Reading replacements in a minibinder against an outer membrane barrel

The target is an outer membrane beta-barrel protein from Cytophagales: MKWTLPSLVLLTLCYTITVAQQWQGQIGINLAALPGRSFELATAWSPNLNRWAFTFNAGYTYQNHANRIPSGYVCDCGFSALNTSGAFVKVGGRVDAIRSIKPQARIGLPIGIILIGSQYQQEGTIRSIAGGQDRYSTQSAQGFILSGGLTAALNIRLAARWNVDLGIQKFIGFKKRDDYLLFANYMTYQPGIGLTNWKNFRPGLQGIVTVNYRLNGL

The starting binder has 70 residues: DDLDEIFEIIKKVLSLFFDKEQVKMFKEMFEKFKKDSDDDDEESFAKSLIKAFFLLMKLSPDSNFFNVAQ

In silico complex, binder last:
Amino acid sequence: MKWTLPSLVLLTLCYTITVAQQWQGQIGINLAALPGRSFELATAWSPNLNRWAFTFNAGYTYQNHANRIPSGYVCDCGFSALNTSGAFVKVGGRVDAIRSIKPQARIGLPIGIILIGSQYQQEGTIRSIAGGQDRYSTQSAQGFILSGGLTAALNIRLAARWNVDLGIQKFIGFKKRDDYLLFANYMTYQPGIGLTNWKNFRPGLQGIVTVNYRLNGL
Amino acid sequence: DDLDEIFEIIKKVLSLFFDKEQVKMFKEMFEKFKKDSDDDDEESFAKSLIKAFFLLMKLSPDSNFFNVAQ
């Protein structure tokens, strides 16, 4: 009997208000991740999903081989094979710049800020020529990166429950990696973030093509 | 009109991701696709936006939007 009547009434009222607020959700798959050997599940949740949302995305990359020498860099050295795998999570929020003005518009423009957690496992084989012979050595690196990102997308309602986001993600801010493969100037794939130069911390752009299904709140 | 207002919002948002010359190119490409459109409704406006946006992504240097091995 340590719960006073006012405390119980307050807790009940808070619970009732929370439950009475109808949360809308949607779930989708980012098709732009598939060419990069990645699966990305996208979710969005809000009491008014047309205008704003909390976003929660999770995904995994299996054996992405993408790498690139920066333009103007002259080197006959590089990875003969590179594999990057890892998991990633993106949490954030977005507001629809168009539907905030025109709530019924078929075309929306969600703009968001995300925090990205990215775990990676990389293995690379370095090819070098010494004394006229090809030499190969294998190097590996693994770790975790926390970063920020900006998103913008054109949202198109295709049907009552189906909509599509067509947009971009911009990588902003990151922690410097201390465990990088040889030739750290190479751009290598980071799960959920994209091709990134670890030494110079350059922002990158990544495509978004998400097909969404609304769970409720039509 | 309402569509012109929407386009100005889209341009402002694009300037967060692209430089001034890229945004100018996007506007020019959108206007070209809009002129080539038979209709002047919301659907044709959306199609022109989509075409211009994907062309902008294709023409952007230094980006690998789909993280494909080279």
């Amino acid at each position: 009997m340590k719960w006073t009547l006012p405390s119980l009434v307050l807790l009940t009222l808070c619970y009732t208000i929370t439950v009475a607020q109808q949360w809308q959700g949607q779930i989708g798959i980012n098709l732009a991740a598939l060419p990069g050997r990645s699966f990305e599940l996208a979710t969005a949740w809000s009491p008014n999903l047309n205008r704003w949302a909390f976003t929660f995305n999770a995904g995994y990359t299996y054996q992405n081989h993408a790498n690139r020498i920066p333009s103007g860099y002259v080197c006959d050295c590089g990875f003969s094979a590179l594999n990057t795998s890892g998991a990633f999570v993106k949490v954030g929020g977005r507001v629809d710049a168009i539907r905030s003005i025109k709530p019924q518009a078929r075309i929306g423009l969600p703009i968001g800020i995300i925090l990205i957690g990215s775990q990676y496992q990389q293995e690379g084989t370095i090819r070098s020529i010494a004394g006229g012979q090809d030499r190969y050595s294998t190097q590996s690196a693994q770790g975790f990166i926390l970063s920020g990102g900006l998103t913008a997308a054109l949202n198109i309602r295709l049907a009552a429950r189906w909509n599509v986001d067509l947009g971009i993600q911009k990588f902003i801010g990151f922690k410097k990696r201390d465990d990088y493969l040889l030739f750290a100037n190479y751009m290598t794939y980071q799960p959920g973030i994209g091709l990134t130069n670890w030494k110079n911390f350059r922002p990158g752009l990544q495509g978004i093509v998400t097909v969404n299904y609304r769970l409720n709140g039509l | 009109d309402d569509l012109d207002e929407i386009f100005e919002i889209i341009k402002k948002v694009l300037s967060l991701f692209f430089d001034k010359e890229q945004v100018k190119m996007f506007k020019e490409m959108f206007e070209k696709f809009k002129k080539d459109s038979d209709d002047d409704d919301e659907e044709s406006f959306a199609k022109s936006l989509i075409k211009a946006f994907f062309l902008l992504m294709k023409l952007s240097p230094d980006s690998n939007f789909f993280n494909v091995a080279q």

The site is largely hydrophobic. The binder's first and third helices lie against target strands bearing Leu154, Ile156, Leu166 and Ile168, and a target loop bearing Lys102, Arg106 and Ile107. The binder's tail reaches target Ala32, Pro35 and the strand from Leu205 to Gly207.

Every structure and binding verdict here comes from computation, not experiment. Each trial is compared with the working design, the best so far. Residues belong to the binder unless marked as the target's.

Trial 1. Is L16F with F66L positive, negative or null for affinity?

Prediction: Strongly negative, most likely. In the tail, Phe66 packs against target Ala32 and Pro35 and forms a backbone hydrogen bond with target Gly36; leucine keeps only glancing contacts. Position 16, in the first helix, grazes target Lys170 either way. The lost ring is the likelier cause, though it is not tested alone.

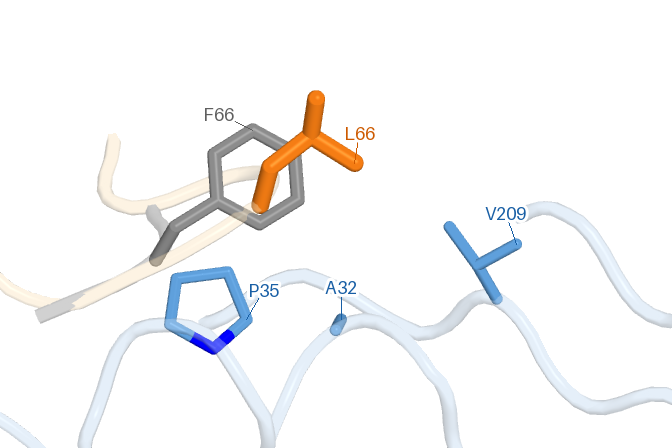
F66L beside target Ala32, Pro35 and Val209, with the old side chain gray, the new one orange and target residues blue. Dashes in these pictures mark polar contacts in a single prediction; the text counts only contacts that most of the models share.

Trial 2. What verdict would you give A46I with V68T?

Prediction: Favourable; binding goes up. In the third helix, Ala46 touches only target Ile107, while isoleucine also reaches target Arg106 and Ile156, plausibly filling spare room. Thr68 packs on target Pro35 as valine does, and Glu43 gains a salt bridge to target Arg106. Both replacements enter the working design.

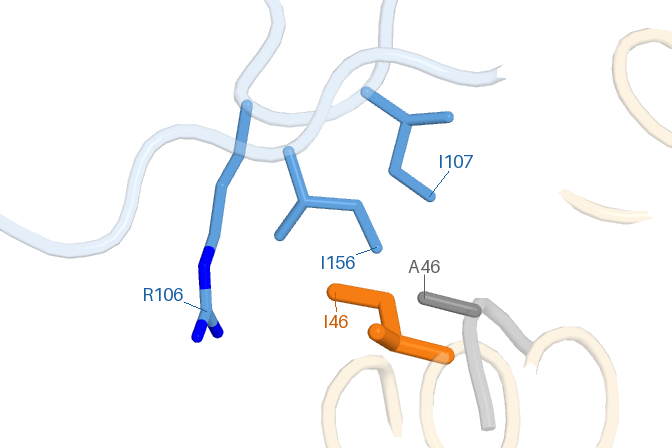
A46I with target Arg106, Ile107 and Ile156.

Trial 3. Does F17N with D62Y help or hurt?

Prediction: It hurts badly. Phe17, in the first helix, packs against target Leu150, Thr151, Ala152, Ile168 and Lys170, while the backbone of Asp62, in the tail, hydrogen-bonds to target Arg68. The variant has no reliable placement on the target. A small, polar asparagine probably cannot cover the ring's broad patch, but the tyrosine may contribute too.

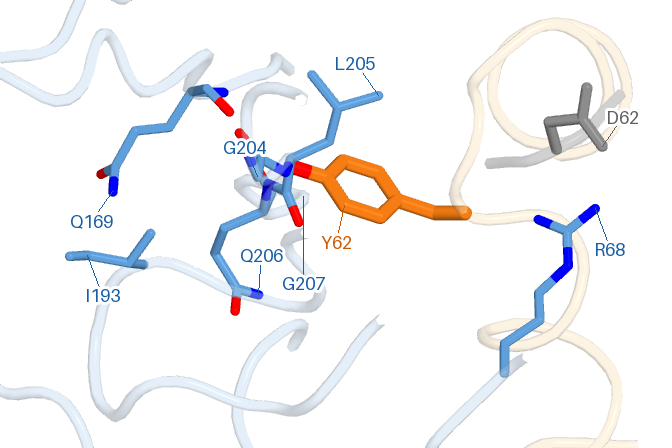
D62Y laid onto the earlier pose, near target Arg68, Leu205 and Gln206.

Trial 4. Would you keep or drop the variant with L49E and F53I?

Prediction: Drop it; binding suffers greatly. In the third helix, Leu49 rests on target Leu154, and Phe53 spans target Leu166, Gly167 and Ile168. No trustworthy complex emerges with the replacements. Burying a charge against leucine is costly, and isoleucine lacks the ring's reach, so either could be responsible.

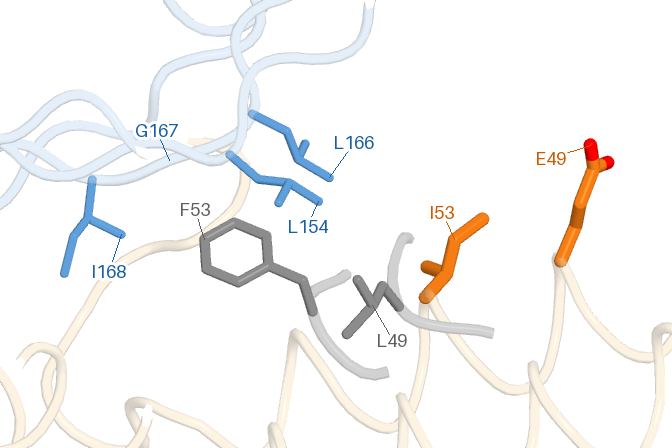
L49E and F53I laid onto the earlier pose, with target Leu154, Leu166, Gly167 and Ile168.

Trial 5. How does binding shift, if at all, with F65L, N67Q and Q70N?

Prediction: It shifts upward. Gln67, longer than asparagine, still packs on target Tyr189 but now hydrogen-bonds to it too, and gains packing and a backbone bond with target Ala32. Leu65 gives up phenylalanine's packing and its backbone bond to target Gly207, a bond that Asn64 now makes. Asn70 only brushes the target, where glutamine has no steady contact. The tail seems to settle into a better fit, and all three replacements are carried forward.

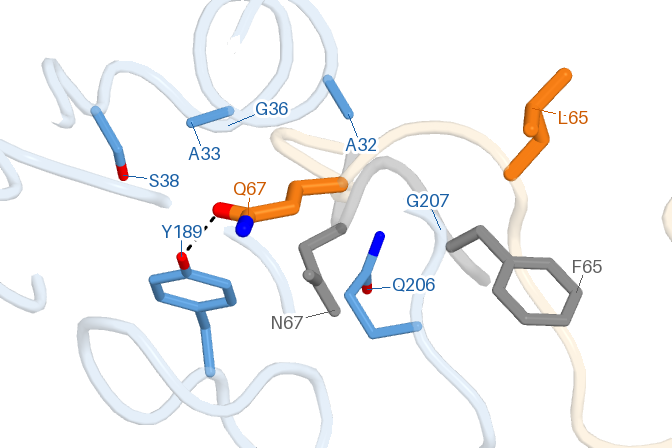
N67Q and F65L with target Ala32, Ala33, Tyr189, Gln206 and Gly207.

Trial 6. How would you rate I50Q with F53V for affinity?

Prediction: Very negative, most likely. Ile50, in the third helix, bridges target Ile156 and Leu166, but glutamine holds only Ile156. Val53 keeps target Leu166 while losing Gly167 and Ile168. As in trial 4, the helix appears to cover these hydrophobic strands less well.

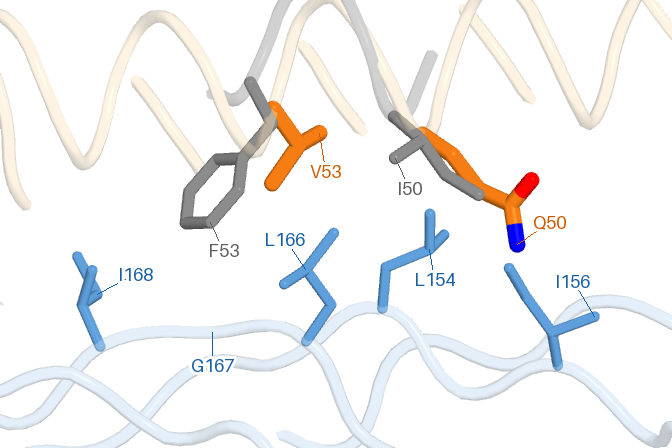
F53V and I50Q against target Ile156, Leu166, Gly167 and Ile168.

Trial 7. What is your verdict on I50A, D62N and S63N together?

Prediction: Unfavourable; binding falls sharply. Ala50 loses target Ile156 and scarcely reaches target Leu166. In the working design, Asp62 makes a backbone bond with target Leu205 and Ser63 packs against it; the two asparagines merely skim it. Thinner helix packing and a looser tail may both matter.

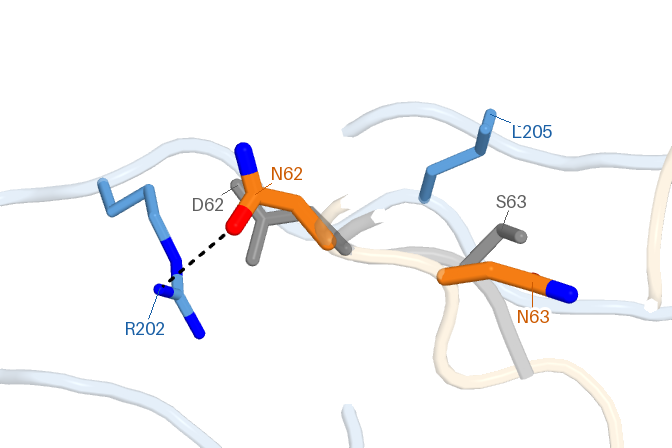
D62N and S63N near target Arg202 and Leu205.

Trial 8. Does V13T with A69T help or hurt?

Prediction: Neither. Threonine is shaped like valine and preserves position 13's packing on target Leu109 and Ile111. Near the tail's tip, Thr69 trades alanine's packing on target Gly36 and backbone bonds with target His65 and Ala66 for contact with target Arg37. The working design stays unchanged.

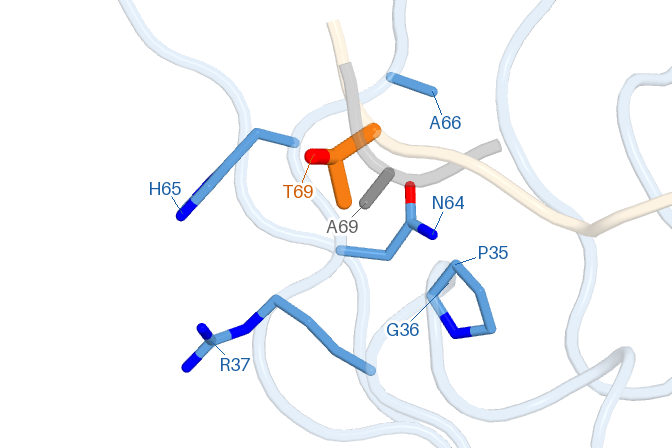
A69T among target Gly36, Arg37, His65 and Ala66.

Trial 9. Would you keep or drop D2E with A69P?

Prediction: Either way; binding hardly moves. At the start of the first helix, Glu2 still packs on target Lys102 but loses aspartate's salt bridge. Proline, which has no backbone NH, loses Ala69's hydrogen bonds and just grazes target Ala66. These peripheral bonds seem dispensable, but neither replacement is adopted.

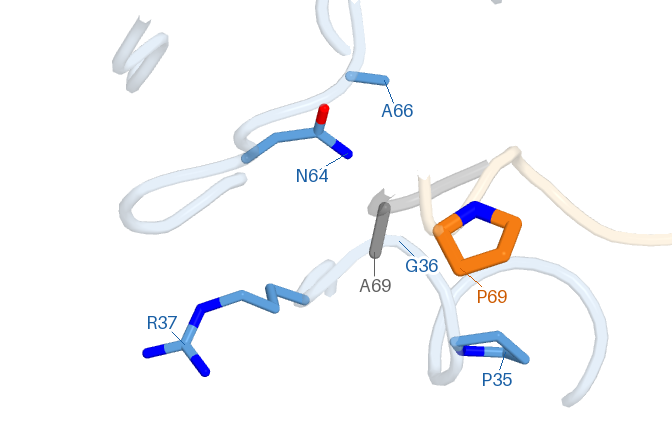
A69P near target Gly36, Arg37 and Ala66.

Trial 10. Which way, if any, does binding move with F66L and A69L?

Prediction: It moves far downward. Phe66 packs on target Leu31, Ala32 and Pro35, whereas leucine finds no lasting contact. Leu69 only brushes target Ala66, and Asn64 loses its bonds to target Gln206 and Gly207. Since position 69 has tolerated two other residues, suspicion again falls on removing the ring at 66.

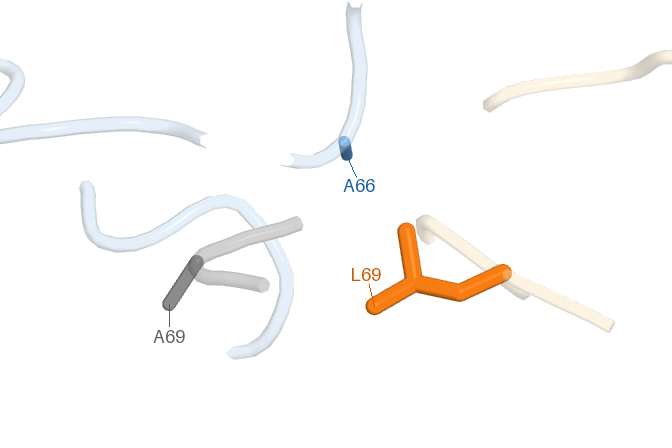
A69L near target Ala66, with the old binder laid onto the new pose.

Trial 11. Would you rate M57F with D62Y positive, negative or null?

Prediction: Strongly negative, most likely. Phe57, in the third helix, keeps methionine's contact with target Ile168 and adds target Leu205 and Gly207. Tyr62 retains its backbone bond and adds packing and a hydrogen bond with target Arg202. These gains do not explain the result, although losses elsewhere, including Phe54 on target Leu166 and Phe66 on target Leu31, suggest that the extra bulk disturbs the fit.

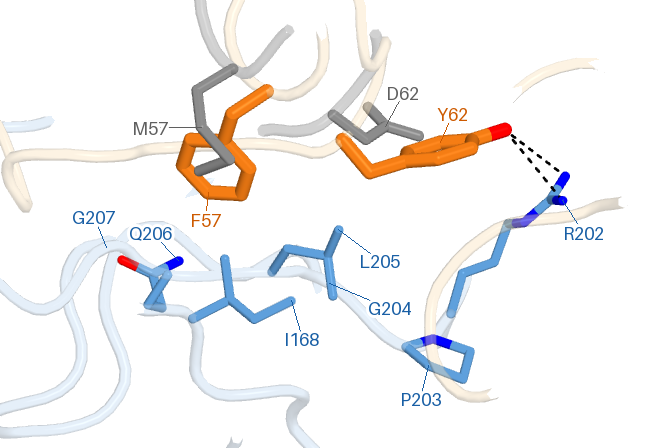
M57F and D62Y with target Ile168, Arg202, Leu205 and Gly207.

Trial 12. What verdict do N64W, L65S and A69R earn?

Prediction: Unfavourable; binding drops steeply. Asn64 makes backbone bonds with target Leu205, Gln206 and Gly207, and tryptophan keeps none. Arg69 also loses steady contact, while Ser65, like leucine, touches the target only lightly. Gln67 loses its backbone bond to target Ala32 as well, suggesting that much of the tail is dislodged.

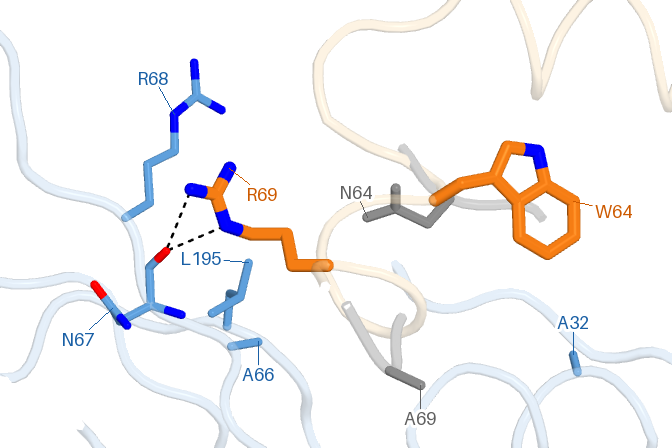
A69R and N64W near target Ala32, Ala66, Arg68 and Leu195, with the old binder laid onto the new pose.

Trial 13. Do I10F, F18Q and E43R help or hurt?

Prediction: They hurt greatly. Ile10 packs on target Leu109, Phe18 covers target Ile168 and Leu205 from just past the first helix, and Glu43 pairs with target Arg106. The variant cannot be placed with confidence. Crowding at 10, lost hydrophobic cover at 18 and charge repulsion at 43 are all plausible causes.

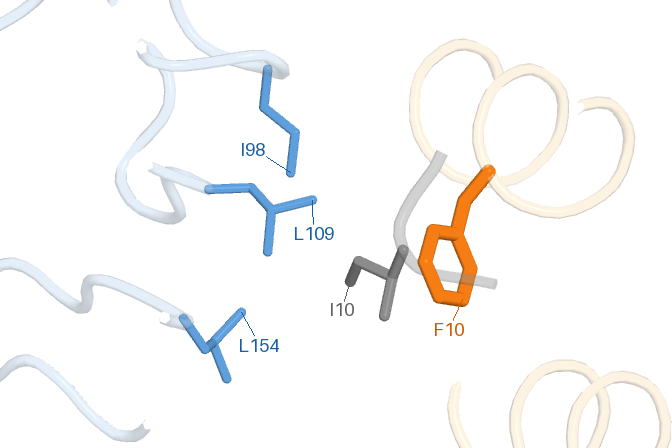
I10F laid onto the earlier pose, with target Ile98, Leu109 and Leu154.

Trial 14. Would you keep or drop the variant with I6L, M57D and N70F?

Prediction: Drop it; binding suffers heavily. Asp57 loses methionine's packing on target Ile168, a poor partner for a charge. In the first helix, Leu6 keeps target Ile98 but swaps target Lys102 for Ile107, and Glu5 loses its salt bridge to that lysine. Position 70 stays marginal. Aspartate is a reasonable suspect, though the effects are not separated.

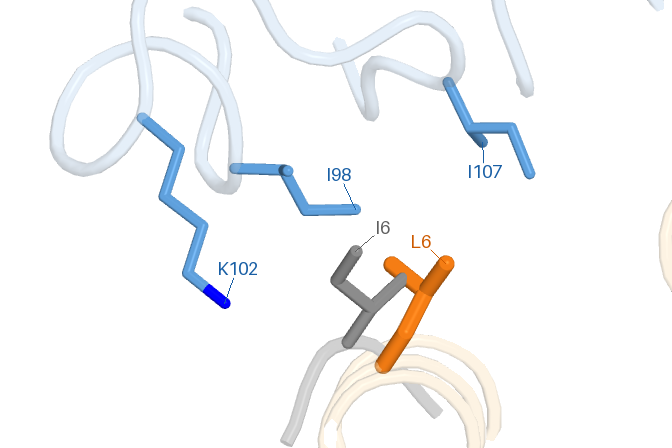
I6L with target Ile98, Lys102 and Ile107.

Trial 15. How does binding shift, if at all, with S60T and S63A?

Prediction: It shifts upward. Position 60, in the loop after the third helix, has no steady target contact with either residue. Ala63 packs on target Leu205 as serine does, and Phe66 gains target Val209. Alanine may suit a leucine neighbour better, but the contacts explain little of the gain. Both replacements are kept.

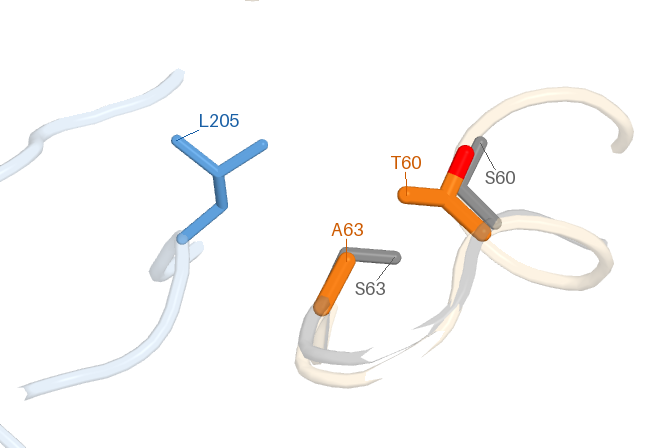
S63A and S60T with target Leu205.

The best design overall carries A46I, S60T, S63A, F65L, N67Q, V68T and Q70N, and is confidently modelled on the target, with far better predicted binding than the start: DDLDEIFEIIKKVLSLFFDKEQVKMFKEMFEKFKKDSDDDDEESFIKSLIKAFFLLMKLTPDANLFQTAN

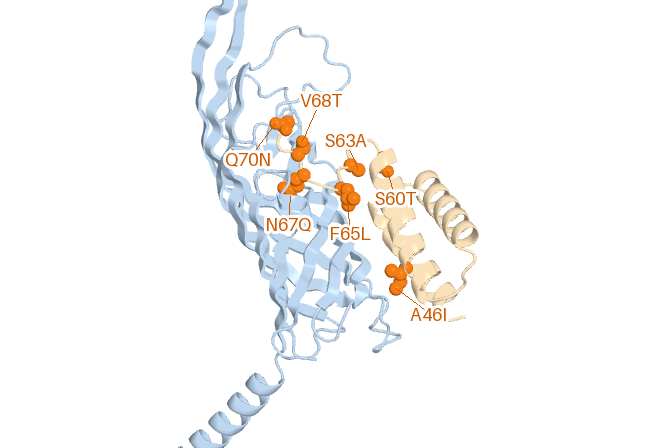
The final complex, with the target pale blue, the binder pale orange and side chains that differ from the start as orange spheres.

Because replacements come in groups, the lessons for single positions are inferences. The predictions favor broad hydrophobic cover of the target's strands: aromatic rings at 17, 18 and 53, aliphatic side chains at 46, 49 and 50, and methionine at 57. Beside target Arg106, they favor keeping an acid at 43. In the tail, they favor a small residue at 63, Asn64 with its backbone bonds along target Leu205 to Gly207, Phe66 against target Ala32 and Pro35, and Gln67 reaching target Tyr189.

Positions 2, 13 and 69 appear to tolerate modest changes. The things to avoid are shrinking the main hydrophobic side chains, placing charged or polar groups on the central hydrophobic patch, and adding bulk at 57, 62 or 64, even when it brings new contacts.